# An antibody Fv on an excisionase-family DNA-binding domain

The surface this antibody covers is made mostly of helices and loops. It offers a patch of aromatic and aliphatic side chains, with a lysine on one side and the C-terminal tail on the other. It belongs to an excisionase-family DNA-binding domain from Campylobacter. All structures here are models, and every verdict on binding is a prediction drawn from them, with nothing measured.

Target sequence: MKIIKKLQKDGSFKEQTFYSVDEVAKMHSVTHTTVRLWISKGILKSIKLGKGYYMSKETILDFQKTDGLS

Starting Fv: VH: EVKLQESGPSLVKPSQTLSLTCSVTGDSITSNPWSWIRQFPGNRLEYMGFVDADGDTRYNPSLKSRISITRDTSKNQYYLDLNSVTTEDTAVYYCANSLLEYWGQGTTVTVSS VL: DIELTQSPATLSVTPGNSVSISCRASQSIAKFLGKYMLFWYQQKSHESPRLLIKYASTLASGIPSRFSGSGSGTDFTLSINSVETEDLAVYFCQQISEDPETFGGGTKLEIK

The two are predicted to dock like this:
Amino acid sequence: MKIIKKLQKDGSFKEQTFYSVDEVAKMHSVTHTTVRLWISKGILKSIKLGKGYYMSKETILDFQKTDGLS
Amino acid sequence: EVKLQESGPSLVKPSQTLSLTCSVTGDSITSNPWSWIRQFPGNRLEYMGFVDADGDTRYNPSLKSRISITRDTSKNQYYLDLNSVTTEDTAVYYCANSLLEYWGQGTTVTVSS
Amino acid sequence: DIELTQSPATLSVTPGNSVSISCRASQSIAKFLGKYMLFWYQQKSHESPRLLIKYASTLASGIPSRFSGSGSGTDFTLSINSVETEDLAVYFCQQISEDPETFGGGTKLEIK
């Protein structure tokens, strides 16, 4: 889990929680390879931090509410 | 609206490379992942692979060393190359987006000597 | 690999009646955030496949409400209430729970 402070328009910071591919895989009892597949297909939105992919808590919640399709 | 159209030869000889083009209109090929699927005689569908928005590829292991998916962003096209074909590669070939919401009309490829 | 077995292979129905098509997976289909990674497609003669159902139960855009999907784990069902003559097609399930992605063998719906 990574916590990143995101600068807001009013100059304040808001914490944003990110999960690694391995953390998401463990939380949902799927393989690392499966989570990477879903990222590559555009089902799960992610950001790249160094060589790793991370998903925000907000991205995960948005997927629950939507189908991830346009 | 997004439209996809396959093009390429309808007849390929065994041991040659099958090469197909998918032309995409209504979207940039760098905005989405793009797939190839084939349908054999008798209706069986096989997912072949895709190229993602970053240009990285993922292939069905059953095709692994024979398949290559590439793209040309200036022409808004992506391509299928399937090496060393046999008569078992005779199928209708479809291009589609990775989540299979938009499909081309398909192109029939026959592998025959 | 996850094998998807559809049954029946062929189904005949009188318009106005309802049908169900089964898709059974050789392994449990991943449930991610309440969504099963299983999809249904319709293919009419001489056409490409058309997406019907996303995530086992979510109706795709533009699909009539007489189509519905259900199921969990290894057993999934496509239902068509009050079949219409334009529903003549082959129906496929697909999983993206595990690489490689796979399709069911198809179910042909015929109209009596």
């Amino acid at each position: 889990m990574k916590i990143i402070k995101k600068l807001q328009k009013d100059g304040s910071f808001k914490e944003q929680t990110f999960y690694s591919v391995d953390e998401v895989a463990k939380m949902h009892s799927v393989t690392h390879t499966t989570v990477r597949l879903w990222i590559s297909k555009g089902i799960l939105k992610s950001i790249k931090l160094g060589k790793g992919y991370y998903m925000s808590k907000e991205t995960i919640l948005d997927f629950q509410k939507t189908d991830g399709l346009s | 609206e997004v439209k996809l159209q396959e093009s390429g030869p309808s007849l390929v000889k065994p041991s040659q490379t099958l090469s197909l083009t998918c032309s995409v209109t209504g979207d940039s090929i760098t905005s989405n992942p793009w797939s190839w699927i084939r349908q054999f005689p008798g209706n069986r569908l096989e997912y072949m692979g895709f190229v993602d928005a970053d240009g990285d590829t993922r292939y069905n292991p059953s095709l692994k060393s024979r398949i290559s998916i590439t793209r040309d962003t200036s022409k808004n096209q992506y391509y299928l190359d399937l090496n060393s074909v046999t008569t078992e590669d005779t199928a209708v070939y479809y291009c589609a987006n990775s989540l299979l919401e938009y499909w081309g009309q398909g192109t029939t490829v026959t592998v025959s000597s | 690999d996850i094998e998807l077995t559809q049954s029946p292979a062929t189904l005949s129905v009188t318009p106005g009646n309802s049908v169900s098509i089964s898709c059974r997976a050789s392994q449990s289909i991943a449930k991610f955030l309440g969504k099963y990674m299983l999809f249904w497609y319709q293919q009419k003669s001489h056409e490409s496949p058309r997406l019907l159902i996303k995530y086992a139960s979510t109706l795709a855009s533009g699909i009539p409400s007489r189509f519905s999907g259900s199921g969990s784990g290894t057993d999934f069902t496509l239902s068509i209430n009050s079949v219409e003559t334009e529903d003549l097609a082959v129906y496929f399930c697909q999983q993206i729970s595990e690489d490689p992605e796979t399709f069911g063998g198809g179910t042909k719906l015929e109209i009596k």

Binder residues carry the prefix H: for the heavy chain or L: for the light chain, and target residues have none. Numbering runs sequentially along each chain and follows no antibody scheme.

In the starting complex, residues from both binder chains surround K41. CDR-L1 lies across H28, W38 and F63, while CDR-L2 and CDR-H3 reach the tail at D67 and L69. Each mutant makes one swap in the working design, the best design up to that point, and is compared with it.

## CDR-H3 beside I43 and L69

Per the model, H:L99M probably enhances recognition of the target. The leucine in CDR-H3 rests against K41, I43 and L69, and methionine keeps the same partners. Elsewhere, L:K54 loses its packing against D67. These contacts do not explain the gain, though an unbranched, flexible side chain may settle more easily among its neighbours. H:M99 enters the working design.

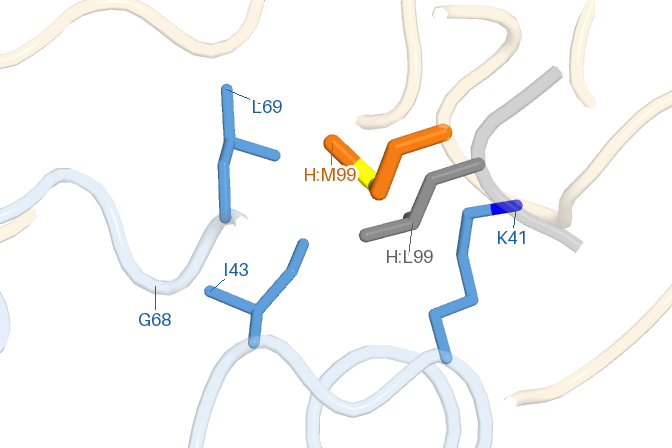
H:L99M is shown with K41, I43, G68 and L69, with the old side chain in gray, the new one in orange and target residues in blue. Dashes in these pictures mark polar contacts in a single prediction; the text follows the consensus of the predictions, so the two can differ.

## CDR-L1 along F63

L:K35L is predicted to be harmful to binding. In the working design, this CDR-L1 lysine lies against F63 and Q64, hydrogen-bonds to their backbones and forms a salt bridge with D67. Leucine touches F63 and D67 but can make none of the polar bonds. The end of a helix, with free carbonyls and a nearby carboxylate, is a natural place for a positive charge, and losing that match is the likely cost. The lysine stays.

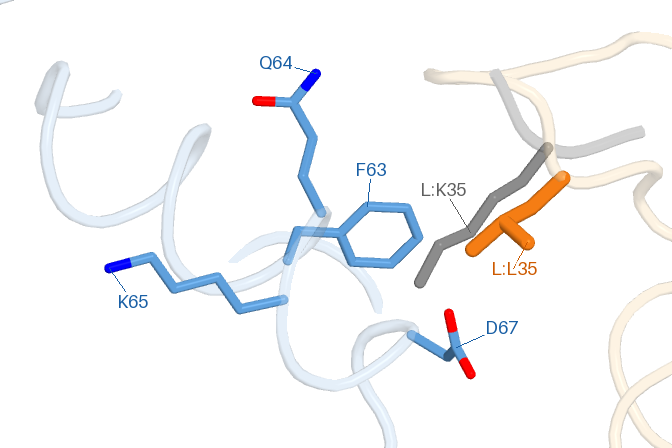
L:K35L is shown with F63, Q64, K65 and D67.

With L:K35F in place, the binder's hold on the target is expected to loosen. Phenylalanine also lies against F63 and D67 without the hydrogen bonds or the salt bridge. L:M37 picks up I43, but L:K54 loses L69 and L:Y55 loses F63. A larger nonpolar surface appears to be no substitute for the lysine's amino group, and the swap is dropped.

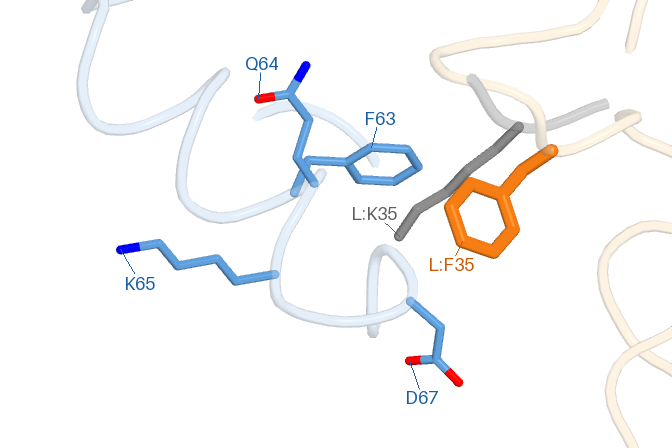
L:K35F is shown with F63, Q64, K65 and D67.

The L:F32L mutant binds about as well as the working design, according to the prediction. The phenylalanine sits among V24, H28, W38, L44 and F63. Leucine reaches all but V24, and L:M37 gains a contact with I43. This site seems to need hydrophobic bulk more than an aromatic ring as such. With no clear advantage from the swap, L:F32 is retained.

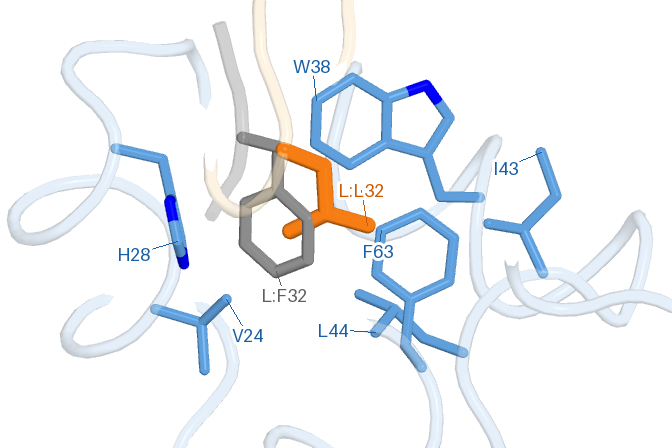
L:F32L is shown with V24, H28, W38, I43, L44 and F63.

## The heavy chain around K41

The predicted affinity of the H:F50I mutant rises above that of the working design. In CDR-H2, phenylalanine covers L37, S40 and K41, whereas the smaller isoleucine touches only K41. H:Y47 loses its hydrogen bond to K41, and H:D56 gains one to Y53. The gain is hard to read from contacts, since the swapped residue itself touches less of the target. One possibility is that removing the ring lets the surfaces settle together more comfortably. H:I50 is carried forward alongside H:M99.

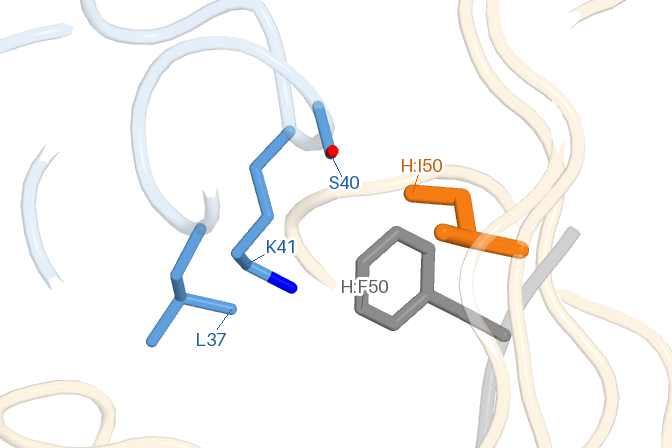
H:F50I is shown with L37, S40 and K41.

The H:P33D mutant should, by the model, bind less tightly than the working design. The CDR-H1 proline rests on K41, while aspartate only grazes I39 and S40. H:I50 also loses K41, and L:K35 rearranges its backbone hydrogen bonds and gives up its salt bridge with D67. An acid near a lysine might look attractive, but no salt bridge forms here. The lost packing around K41 probably accounts for the decline, and proline stays.

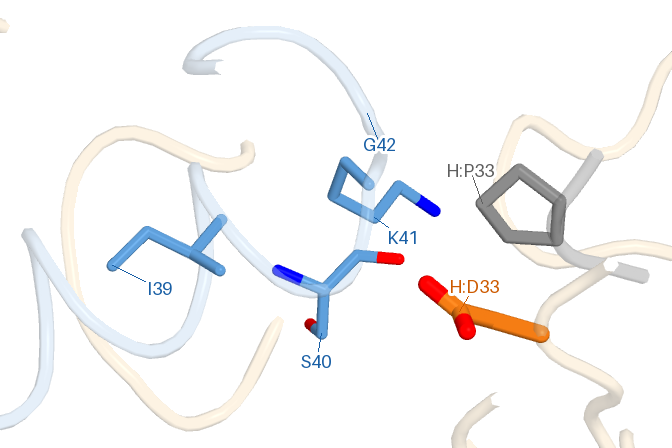
H:P33D is shown with I39, S40, K41 and G42.

In the model, H:D56Q probably leaves recognition of the target intact. This CDR-H2 aspartate forms a salt bridge with K48 and a hydrogen bond with Y53, and glutamine makes no lasting contact with the target. Across the interface, L:K54 gains packing on D67 as L:K35 loses its salt bridge there. The aspartate's bonds seem to add little, perhaps because water competes well for them at the rim. That also makes the Y53 bond a weak explanation for the gain from H:F50I. The working design keeps H:D56.

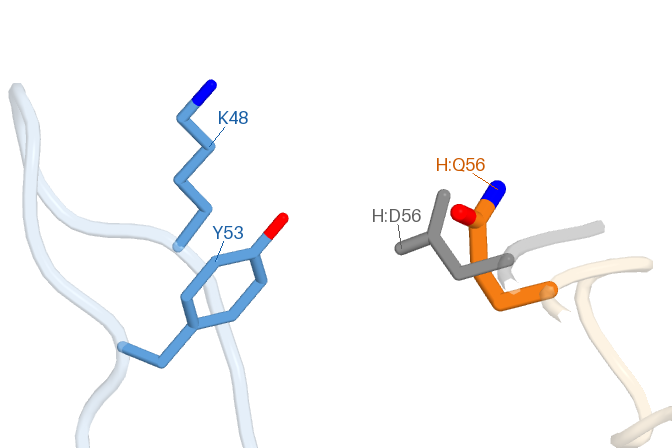
H:D56Q is shown with K48 and Y53.

For binding to the target, H:P33L is computed to be harmful. Leucine only brushes the stretch from I39 to G42, where proline sits squarely on K41. H:I50 again loses K41, and H:R58 loses L37. Nonpolar character alone is thus not enough at this position. As with aspartate, the likely trouble is weaker packing around K41, and the swap is discarded.

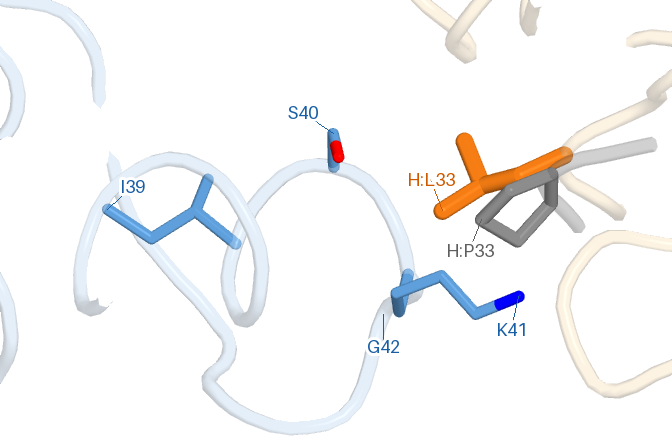
H:P33L is shown with I39, S40, K41 and G42.

## The aromatic patch and the tail

Provided L:M37F is present, the binder's modelled hold on the target tightens. The CDR-L1 methionine touches W38 and F63, and phenylalanine keeps both while adding I43. L:F32 now reaches I60 and L:I96 reaches L37. Against this, L:L33 and L:K35 lose contacts with Q64, H:D56 loses its bond to Y53, and H:R58 comes close to the like charge of K41. A rigid ring plausibly fills the space among these hydrophobic residues well enough to outweigh the losses. L:F37 joins the working design.

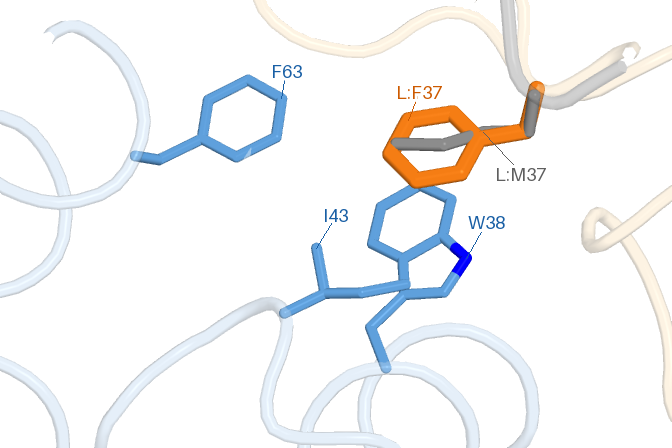
L:M37F is shown with W38, I43 and F63.

The H:E101R mutant is predicted to bind about equally well. The CDR-H3 glutamate leans on L69 without a charged partner on the target, and arginine makes no stable contact. Meanwhile H:D56 regains K48 and Y53, and L:E101 touches L37. Tolerance of a full charge reversal suggests that this position contributes little, although the gains elsewhere could mask a small loss. The glutamate is kept.

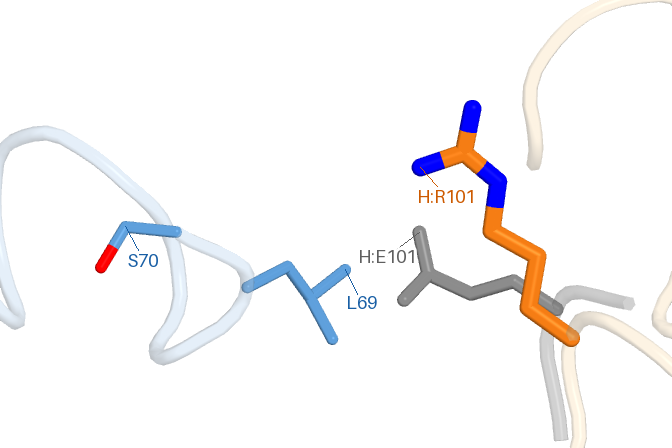
H:E101R is shown with L69 and S70.

The computed affinity of the L:Y55F mutant sinks below that of the working design. The CDR-L2 tyrosine lies against F63 and D67 and hydrogen-bonds to the D67 backbone. Phenylalanine preserves the packing and adds G68, but the hydrogen bond is gone. Among other shifts, H:N32 loses its bond to S70 and L:K35 its salt bridge with D67. The hydroxyl may therefore help hold the tail where other binder residues can reach it. Tyrosine stays.

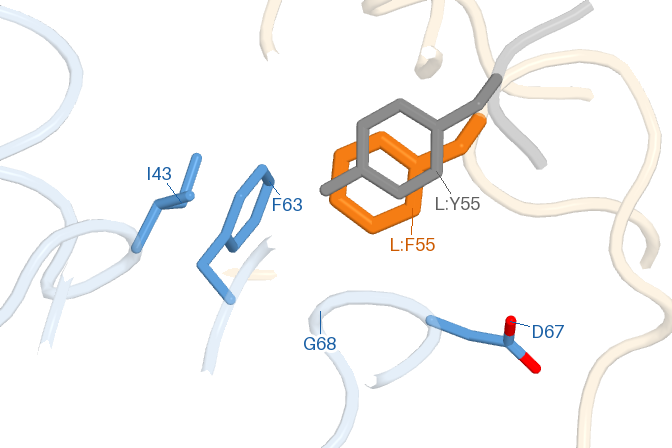
L:Y55F is shown with I43, F63, D67 and G68.

The L:F37Y mutant is expected to bind far less tightly than the working design. Tyrosine touches W38, I43 and F63 just as phenylalanine does, while L:F32 loses I60 and L:K54 loses its salt bridge with D67. The ring's unchanged partners do not explain so large a drop. The added hydroxyl makes no hydrogen bond to the target, so it may be crowded or stripped of water in a site that suits the nonpolar methionine and phenylalanine. L:F37 is retained.

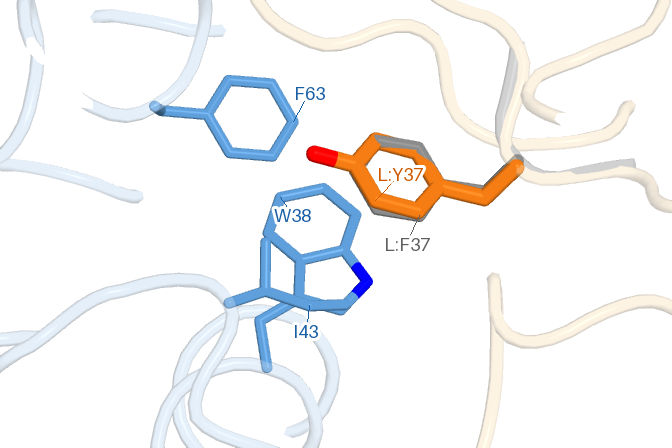
L:F37Y is shown with W38, I43 and F63.

Per the model, L:K35Q probably impairs recognition of the target. In the current working design, the lysine touches F63 and pairs with D67, and glutamine keeps only the F63 contact. The heavy chain also loosens from the tail, as H:N32 loses S70 and both H:M99 and H:E101 lose L69. With a polar replacement faring worse as well as the nonpolar ones, positive charge looks like the useful property. The salt bridge may not be the whole reason, since it also vanishes in H:D56Q at no evident cost. The lysine is kept.

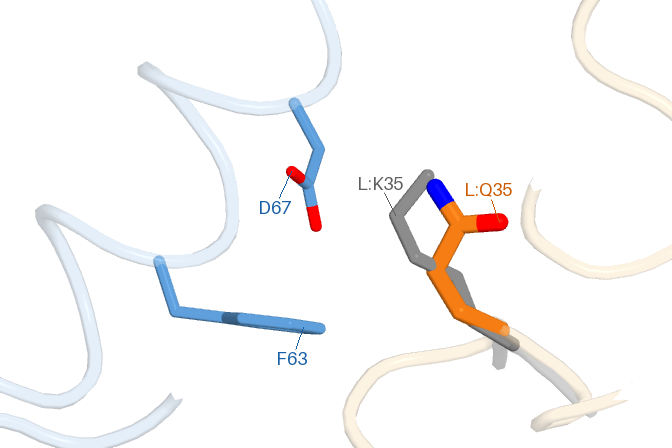
L:K35Q is shown with F63 and D67.

For predicted binding, L:L33S is detrimental. This CDR-L1 leucine spans H28, I60 and F63, whereas serine touches F63 and Q64 and no longer reaches H28 or I60. L:K35 trades its salt bridge for packing on D67 and a bond to the F63 backbone, and H:N32 loses S70. A small polar side chain probably leaves this part of the hydrophobic patch poorly covered, and leucine stays.

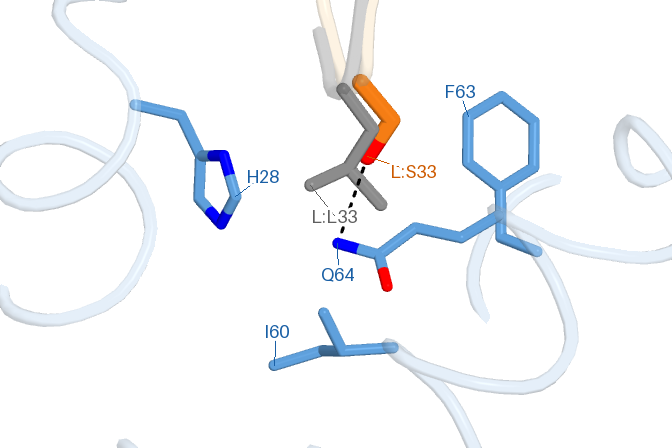
L:L33S is shown with H28, I60, F63 and Q64.

With L:Y55N, the binder's hold is predicted to loosen greatly. Asparagine preserves the hydrogen bond to the D67 backbone but gives up the ring's packing on F63 and D67. Contacts with I60, L69 and S70 are lost elsewhere, and new ones from H:D52 and H:D56 do not compensate. Taken with L:Y55F, this suggests that both parts of the tyrosine matter, and the ring matters more. The swap is not adopted.

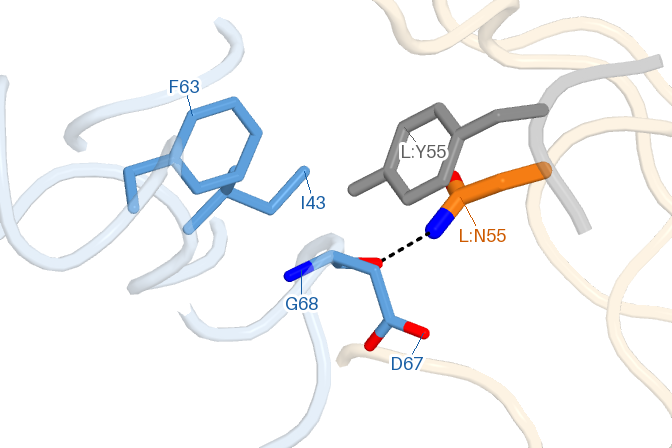
L:Y55N is shown with I43, F63, D67 and G68.

## CDR-H1 at the S40 to G42 turn

The H:P33R mutant is expected to bind the target about as well as the working design. Arginine keeps the proline's contact with K41, extends to G42 and hydrogen-bonds to the S40 backbone. Unlike aspartate and leucine, it leaves the neighbouring contacts in place. The position therefore seems to need a side chain that maintains the packing on K41, and proline is not the only one that can. The added contacts bring no clear gain, so H:P33 remains.

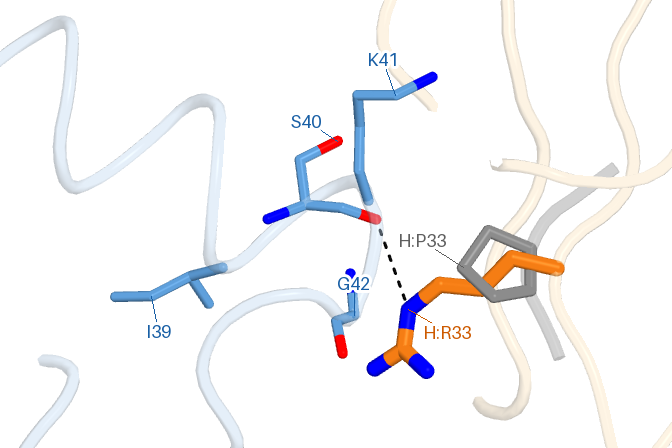
H:P33R is shown with I39, S40, K41 and G42.

## The interface as a whole

The best design carries H:L99M + H:F50I + L:M37F. It is predicted to bind far better than the starting Fv, although confidence in its modelled interface is only moderate.

Final Fv: VH: EVKLQESGPSLVKPSQTLSLTCSVTGDSITSNPWSWIRQFPGNRLEYMGIVDADGDTRYNPSLKSRISITRDTSKNQYYLDLNSVTTEDTAVYYCANSMLEYWGQGTTVTVSS VL: DIELTQSPATLSVTPGNSVSISCRASQSIAKFLGKYFLFWYQQKSHESPRLLIKYASTLASGIPSRFSGSGSGTDFTLSINSVETEDLAVYFCQQISEDPETFGGGTKLEIK

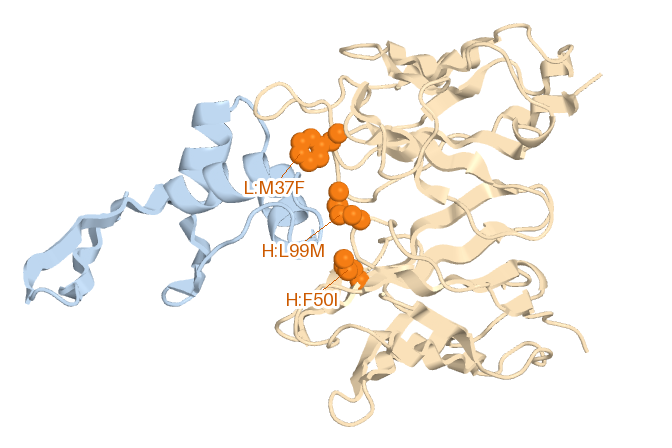
The whole final complex is shown with the target in pale blue, the binder in pale orange and the side chains that differ from the start as orange spheres.

The predictions favor nonpolar cover for the patch formed by H28, W38, I43, I60 and F63. That means phenylalanine at L:37, leucine at L:33, and phenylalanine or leucine at L:32. At the tail, they favor lysine at L:35 near D67, tyrosine at L:55 for both its ring and its hydroxyl, and methionine at H:99 against I43 and L69.

Around K41, they favor isoleucine over phenylalanine at H:50, and a residue at H:33 that stays against the lysine, as proline and arginine do. H:S98, L:I96 and L:E101 also hold K41 in the model, but no mutant tests them. H:56 and H:101 each tolerate the swap tried.

The swaps most strongly disfavored are adding a hydroxyl to the ring at L:37 and removing the ring at L:55. The predictions also argue against phenylalanine at L:55, a neutral residue at L:35, serine at L:33, and aspartate or leucine at H:33.